The starting design was a helical minibinder of 81 residues, set against a GIY-YIG domain-containing protein from Pseudomonadota. All structures and outcomes described here were computed, and none was tested by experiment.

Target sequence: MKISAAQGGFVYIMASDRNGTLYVGVTSNLPQRVAQHREELLDGFTKKYAVHLLVYFEACPDMESAIQREKALKKWRREWKLKLIEEKNPYWRDLYNDLFE

Starting binder: QELSENASEEEFEEYQEKISDLVLRPKLSLSSAKKAYKTIRDYGIKHKEKMSEEQQFQTIDSLIGLRDYIKKLEEEEAANQ

Here is the predicted structure of the unmutated complex.
Amino acid sequence: MKISAAQGGFVYIMASDRNGTLYVGVTSNLPQRVAQHREELLDGFTKKYAVHLLVYFEACPDMESAIQREKALKKWRREWKLKLIEEKNPYWRDLYNDLFE
Amino acid sequence: QELSENASEEEFEEYQEKISDLVLRPKLSLSSAKKAYKTIRDYGIKHKEKMSEEQQFQTIDSLIGLRDYIKKLEEEEAANQ
Repeated sequence: MKISAAQGGFVYIMASDRNGTLYVGVTSNLPQRVAQHREELLDGFTKKYAVHLLVYFEACPDMESAIQREKALKKWRREWKLKLIEEKNPYWRDLYNDLFE
Repeated sequence: QELSENASEEEFEEYQEKISDLVLRPKLSLSSAKKAYKTIRDYGIKHKEKMSEEQQFQTIDSLIGLRDYIKKLEEEEAANQ
């Protein structure tokens, strides 16, 4: 049986802008998933309010822990999510290019 | 069982969460995944103007995840032929 820990998992937060709309997600392949969110290619479902800044991410030891973390963060108050983001990313930089360095 | 095309935004959110859980674990059959993709896409297209920005993003994420999952399952089927 393959163990999710060997493949890892990521919890991330996307934003429409500084202090904008937030979306919490989970993935096994963060660079690919964020790139896909930036593409706007969904069978005629064109984004009007694209949430395309990667403002936070964290690695988890396996996918199950990442899923549980994502579920918890989705229930957090917005204020708490803002503090989490600003603790490590106080200027709300788009972290996408950092994934490739 | 299925999502009505006239389902509320809350019902749509719950449906998407259930589908995401099945995809991530992974427990969704190829035929069910294709049906879920069409259901979510069609609902999104019909209701786009009423959807919040967050729900539009969640819908995009659901479609991306299902597309990748379906592709993976189809590749697995082809490899077993």

The binder's third helix supplied most of the interface. Its Phe57, Ile60 and Ile64 packed against the target around Asp61, which hydrogen-bonded to target Tyr12, Tyr23 and His37. The second helix lay beside the target loop carrying Asp43 and Phe45, while the first paired Asp21 and Arg25 with target Lys71 and Glu64.

Round 1 changed binder tyrosine 37 to glycine, phenylalanine 57 to threonine and glutamine 58 to isoleucine. Tyr37 had hydrogen-bonded to target Asp43, and the other two had rested on target Tyr23. The variant came out far behind in the prediction. It could not be placed reliably, perhaps because two helices lost support at once.

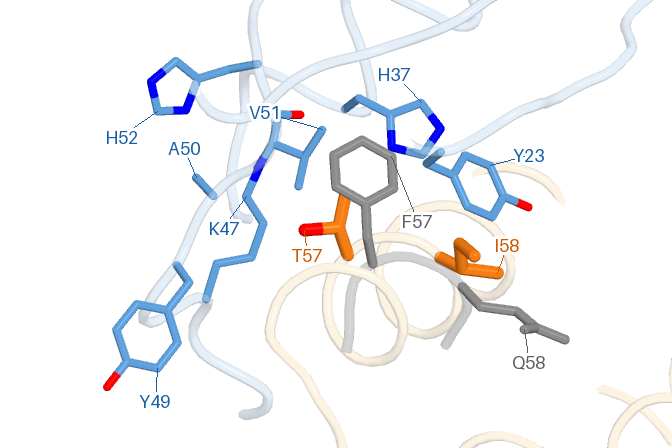
Phenylalanine 57 to threonine and glutamine 58 to isoleucine, overlaid on the earlier pose, with old side chains gray, new ones orange and target residues, including Tyr23, blue. Only one of the repeated predictions is pictured each time, with dashes for its possible hydrogen bonds; the text counts only contacts that most of the models share.

Round 2 changed isoleucine 60 to methionine on the third helix, where it had touched target Phe45 and Lys47. The calculation favored the change, and this became the working design. Met60 kept those partners and added target His37, Glu40, Leu42 and Thr46. Its longer, unbranched chain probably followed the loop more closely.

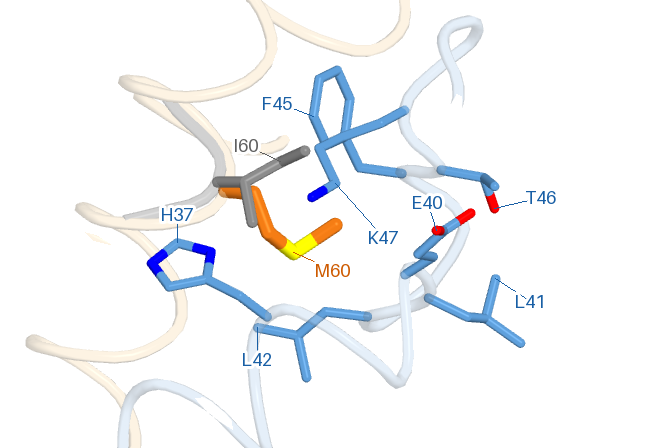
Isoleucine 60 to methionine, with target His37, Leu42 and Phe45.

In round 3, glutamate 49 went to glycine, glutamate 53 to arginine and aspartate 68 to alanine. The acids had bonded to target Lys48, to Ser16 and Thr21, and to Gln36, respectively. Predicted binding was much weaker. Arg53 lay against target Tyr49, but those polar bonds were gone, a plausible shared cause.

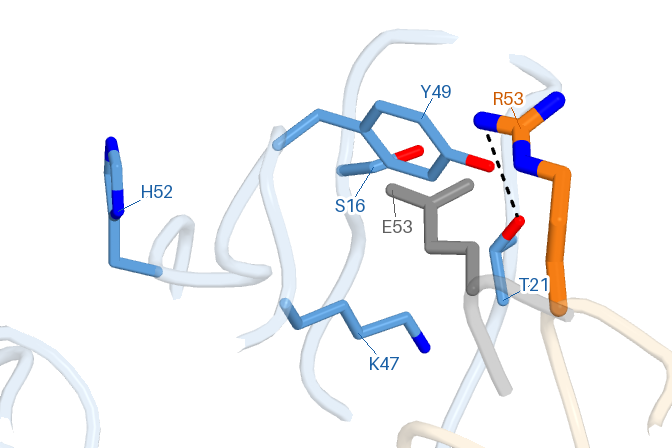
Glutamate 53 to arginine, near target Ser16, Thr21 and Tyr49.

Round 4 combined methionine 60 to arginine with glycine 65 to alanine. Met60 had nestled against the target's Phe45 loop, and Gly65 had grazed target Arg33. The pair was strongly disfavored by the calculation, and no dependable pose emerged. Putting a charge among greasy side chains may have been costly, though neither change was tested alone.

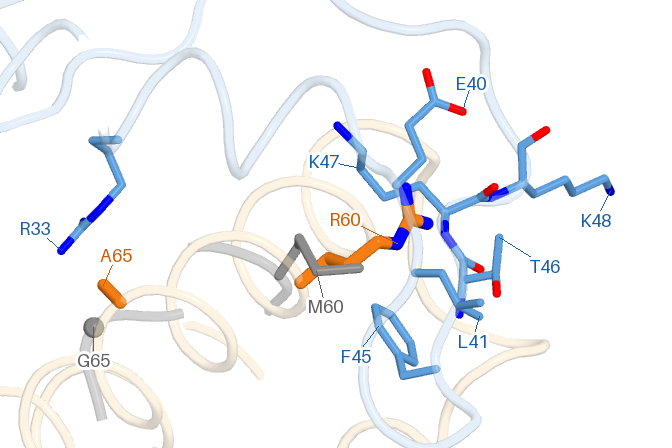
Methionine 60 to arginine and glycine 65 to alanine, overlaid on the earlier pose near target Arg33 and Phe45.

Round 5 changed tyrosine 37 to phenylalanine, glutamine 56 to isoleucine and glutamine 58 to glutamate. Tyr37 had hydrogen-bonded to target Asp43 and Gln56 to the backbone of target Lys48, while Gln58 had lacked a regular partner. This design fell far behind in the prediction, its placement uncertain. Neither Phe37 nor Ile56 could offer those side-chain bonds, which may have contributed.

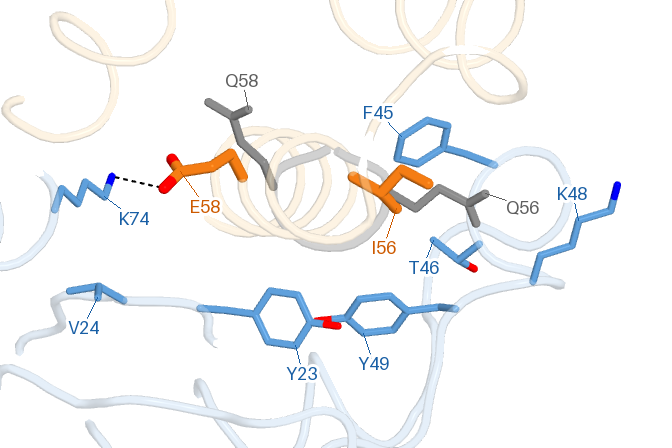
Glutamine 56 to isoleucine and glutamine 58 to glutamate, with target Tyr23, Lys48 and Tyr49.

Round 6 took leucine 24 to isoleucine, aspartate 61 to tryptophan and leucine 63 to methionine. Leu24 had touched target Ile67, Asp61 had bonded to target Tyr12, Arg33 and His37, and Leu63 had met target Leu42 and Phe45. The variant was predicted to bind far more weakly. It found no convincing position, and a bulky ring in the aspartate's polar site was one likely cause.

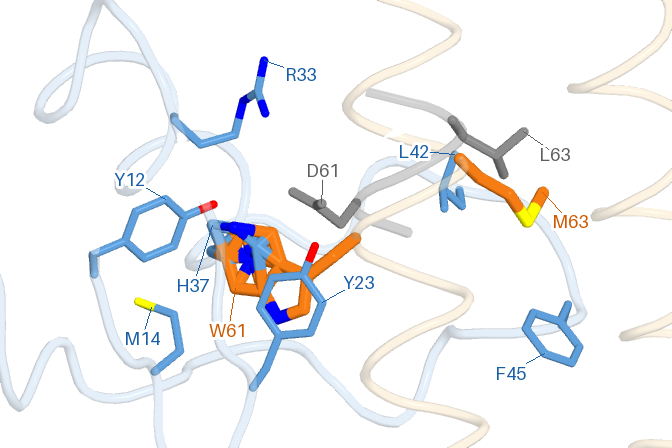
Aspartate 61 to tryptophan and leucine 63 to methionine, among target Tyr12, Arg33, His37 and Phe45.

Round 7 changed only isoleucine 64 to glutamate, where the third helix had leaned on target Arg33, Gln36 and His37. The calculation heavily disfavored it and left the pose unresolved. Although those target residues are polar, their carbon chains and ring faces apparently called for a hydrophobic partner.

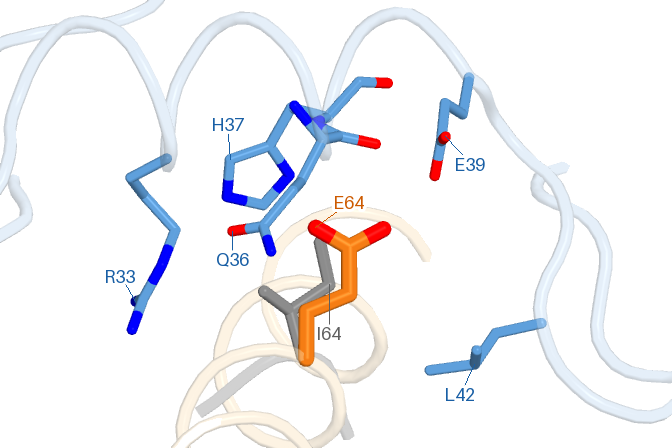
Isoleucine 64 to glutamate, overlaid on the earlier pose beside target Arg33, Gln36 and His37.

Round 8 changed glycine 44 to valine on the second helix, which had just brushed target Phe45 there. The result was far behind in the prediction. Val44 packed against Phe45, but binder Ile45 lost its hold on target Gly44 and Phe45. The added bulk may have propped the helix away from the loop.

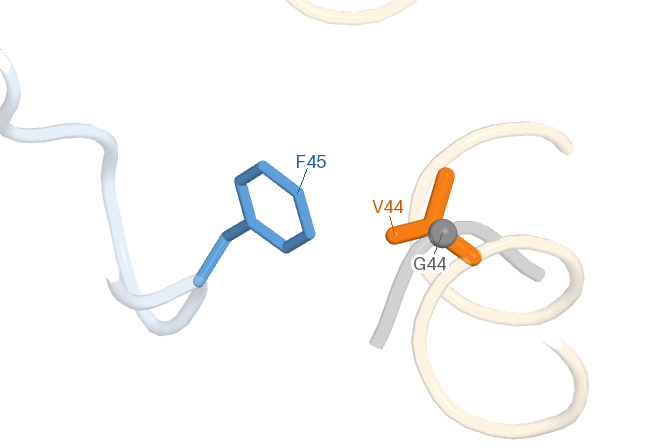
Glycine 44 to valine, beside target Phe45.

Round 9 changed aspartate 21 to arginine, arginine 41 to aspartate and glutamate 53 to isoleucine. Their target partners had included Lys71, Asp43 and Thr21, respectively. Modelled binding weakened greatly, with no trustworthy pose. Both charge reversals would have set like charges together in the old arrangement, a possible explanation.

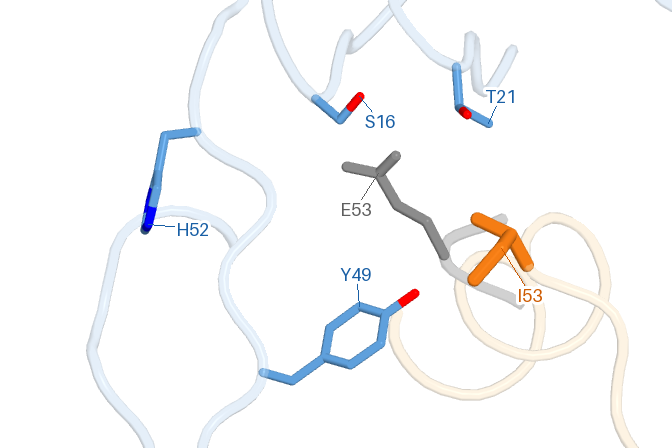
Glutamate 53 to isoleucine, with target Ser16, Thr21 and Tyr49.

Round 10 tried leucine 63 to tryptophan, replacing a side chain that had rested on target Leu42 and Phe45. It was sharply disfavored by the calculation. Trp63 kept only Phe45, and although contacts formed elsewhere, binder Arg25 and Tyr37 lost their bonds to target Glu64 and Asp43. The large ring probably disturbed how the other helices sat.

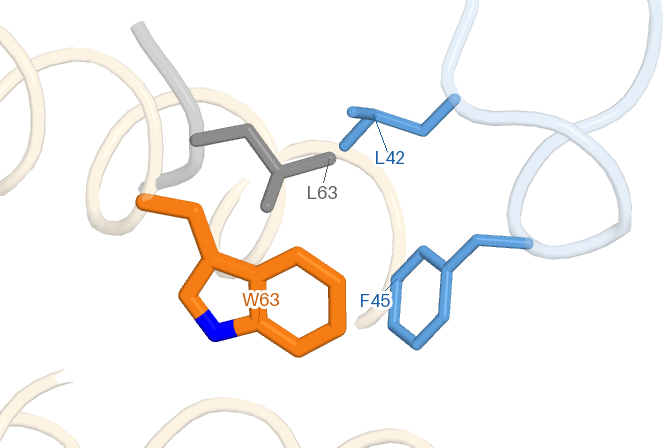
Leucine 63 to tryptophan, next to target Leu42 and Phe45.

Round 11 paired serine 20 to arginine with isoleucine 64 to leucine. Ser20, on the first helix, had made no lasting contact, while Ile64 had touched target Arg33, Gln36 and His37. The pair was predicted to bind more tightly, and both joined Met60 in the working design. Arg20 lay on target Val26 and formed a salt bridge with Glu70, despite the target's nearby Lys71 and Lys74. Leu64 extended the old packing to target Glu40 and Leu42. Either change, or both, could explain the gain.

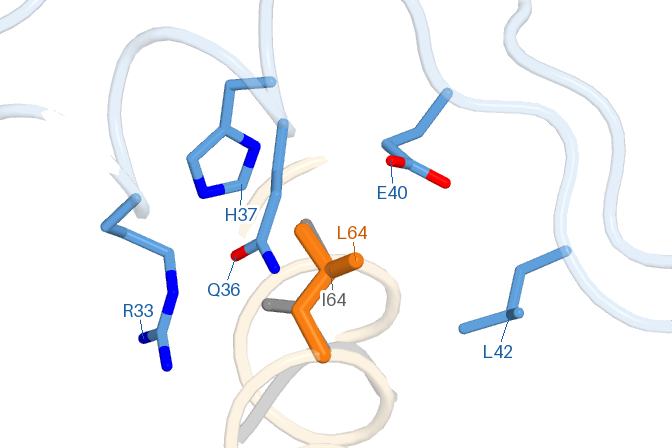
Isoleucine 64 to leucine, with target Arg33, His37, Glu40 and Leu42.

Round 12 changed glutamine 58 to phenylalanine, at a position that had leaned on target Tyr23. The two designs came out about level in the prediction, so the working design kept Gln58. The ring only skimmed target Lys74, while binder Glu53 picked up contact with target Tyr23, possibly compensating.

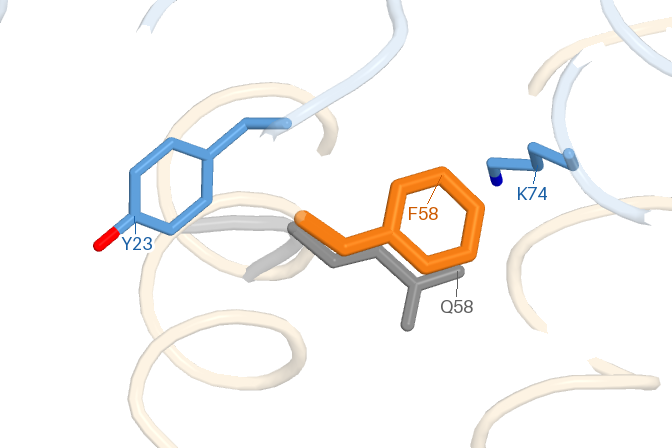
Glutamine 58 to phenylalanine, with target Tyr23 and Lys74.

Round 13 changed aspartate 21 to tryptophan, where the acid had paired with target Lys71. Much weaker binding was predicted. Trp21 settled on target Glu64 and Ile67, but binder Arg20 and Leu24 came off target Val26 and Ile67. The new packing seemingly could not repay the lost salt bridge and displaced neighbors.

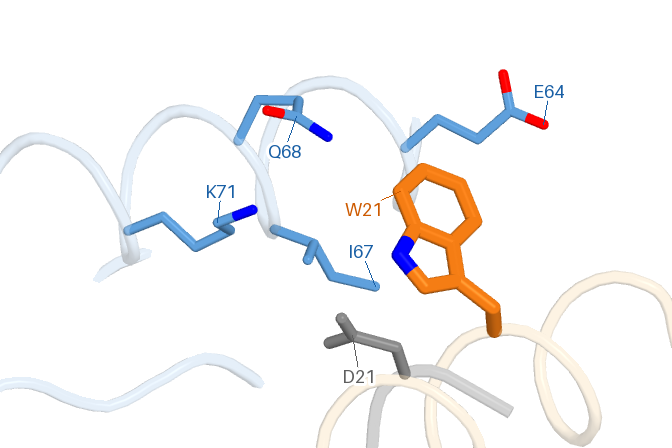
Aspartate 21 to tryptophan, near target Glu64, Ile67 and Lys71.

In round 14, glutamate 53 went to leucine and arginine 67 to histidine. Glu53 had hydrogen-bonded to target Thr21 and the Ala50 backbone, and Arg67 had paired with target Glu40. The variant came out behind in the prediction. Leu53 rested on Thr21 and His67 scarcely reached target Leu42, suggesting a cost from losing polar bonds at either end of the third helix's contact surface.

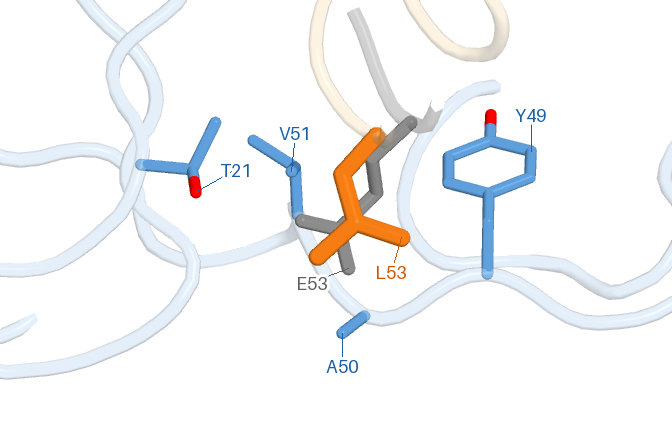
Glutamate 53 to leucine, with target Thr21, Tyr49 and Ala50.

Round 15 changed arginine 25 to leucine, phenylalanine 57 to serine and glutamine 58 to alanine. Arg25 had paired with target Glu64, Phe57 had covered a target patch including Tyr23, Tyr49 and Val51, and Gln58 had shared Tyr23. The calculation strongly disfavored the set. The binder shifted, leaving Leu25 and Ala58 without stable partners and Ser57 in only glancing contact. Lost packing and charge pairing probably both mattered.

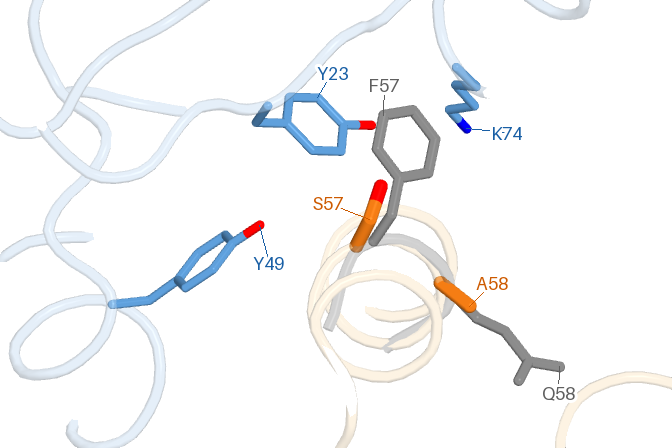
Phenylalanine 57 to serine and glutamine 58 to alanine near target Tyr23, Tyr49 and Lys74, with the old binder overlaid on the new pose.

Round 16 changed glutamate 49 to arginine and aspartate 61 to asparagine. Glu49 by then had no consistent partner, whereas Asp61 had bonded to target Tyr12, Arg33 and His37. This pair landed far behind in the prediction. Arg49 stayed unengaged, and Asn61 kept the bond to His37 but not those to Tyr12 and Arg33. Since asparagine is nearly the size of aspartate, the missing charge was the likelier cause, though it was not isolated.

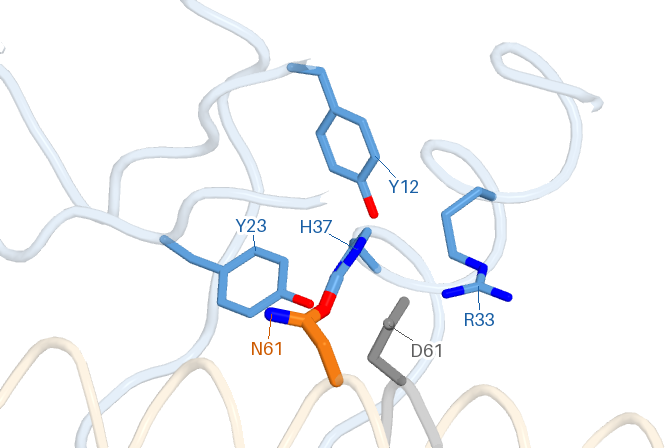
Aspartate 61 to asparagine, among target Tyr12, Tyr23, Arg33 and His37.

Round 17 took leucine 24 to valine, isoleucine 45 to leucine and aspartate 68 to serine. On the target, Leu24 had touched Val26, Met63 and Ile67, Ile45 had met Gly44, and Asp68 had bonded to Arg33 and Gln36. Computed binding was far weaker. Val24 no longer reached Val26, Leu45 moved onto target Phe45, and Ser68 lost the acid's bonds. The two shortened side chains may have given up too much.

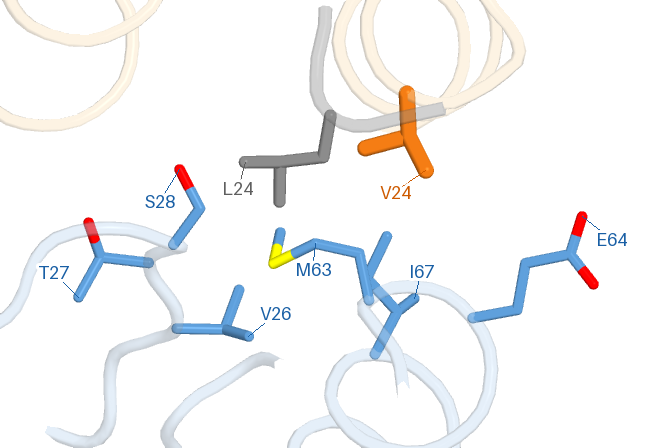
Leucine 24 to valine, with target Val26, Met63 and Ile67.

Round 18 changed arginine 41 to valine, phenylalanine 57 to valine and leucine 64 to phenylalanine. Arg41 had lain against target Asp43, Phe57 on the target's Tyr23 patch, and Leu64 across target Arg33, Gln36, His37, Glu40 and Leu42. The combination came out ahead in the prediction and became the working design. Val41 hardly met Asp43, Val57 still touched target Tyr23, Tyr49 and Val51, and Phe64 kept the leucine's partners. Binder Asp61 regained its hydrogen bond to target Tyr23. Redistributing bulk along the helix may have seated it better, but no single change could be credited.

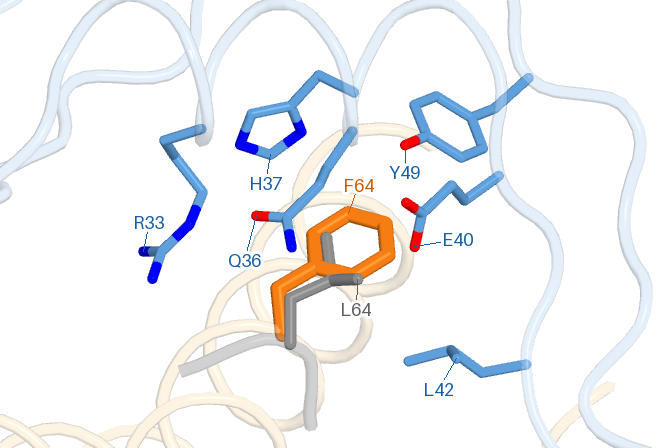
Leucine 64 to phenylalanine, with target Arg33, Gln36, His37 and Leu42.

Round 19 changed aspartate 21 to lysine, again at the salt bridge with target Lys71. The calculation disfavored it by a wide margin. Lys21 touched target Ile67 but sat close to Lys71, and binder Arg20 left target Val26. Trading attraction for repulsion was the probable reason.

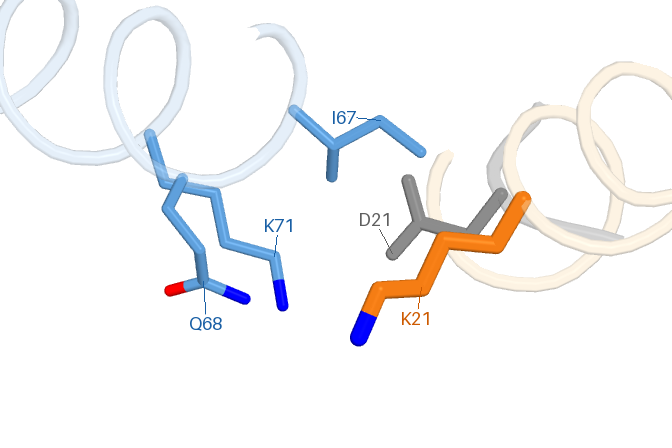
Aspartate 21 to lysine, near target Ile67 and Lys71.

The best design overall came from round 18, carrying Arg20, Val41, Val57, Met60 and Phe64. It stood far ahead of the start in the prediction, with a confidently modelled interface.

Final binder: QELSENASEEEFEEYQEKIRDLVLRPKLSLSSAKKAYKTIVDYGIKHKEKMSEEQQVQTMDSLFGLRDYIKKLEEEEAANQ

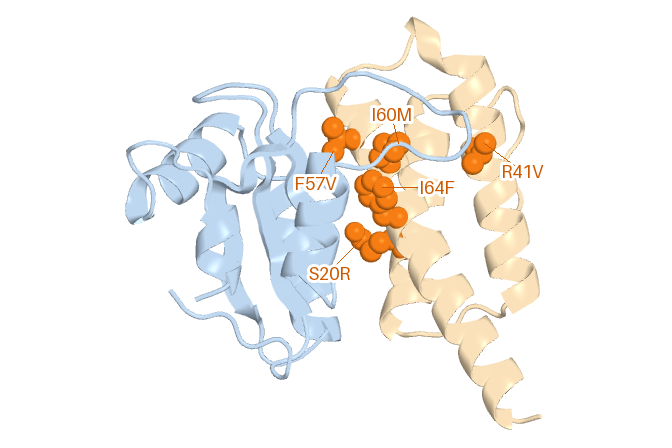
The final complex, with the target pale blue, the binder pale orange and side chains that differ from the start as orange spheres.

Against this target, the predictions favored a third helix with an acid surrounded by hydrophobic side chains. Binder Asp61 engaged target Tyr12, Tyr23, Arg33 and His37. Around it, the binder did best with flexible methionine at 60, a nonpolar residue such as leucine or phenylalanine at 64, and a hydrophobic residue at 57 that did not have to be aromatic. Binder Glu53, Arg67 and Asp68 added polar bonds, although they were only ever changed alongside other positions. Position 58 tolerated phenylalanine without gain.

On the other helices, the favored designs kept Asp21 opposite target Lys71, Leu24 on target Val26 and Ile67, arginines at 20 and 25 facing target Glu70 and Glu64, and Tyr37 bonded to target Asp43. The clearest things to avoid, each disfavored by the calculation as a lone change, were tryptophan or lysine at binder position 21, valine in place of Gly44, tryptophan at 63 and glutamate at 64.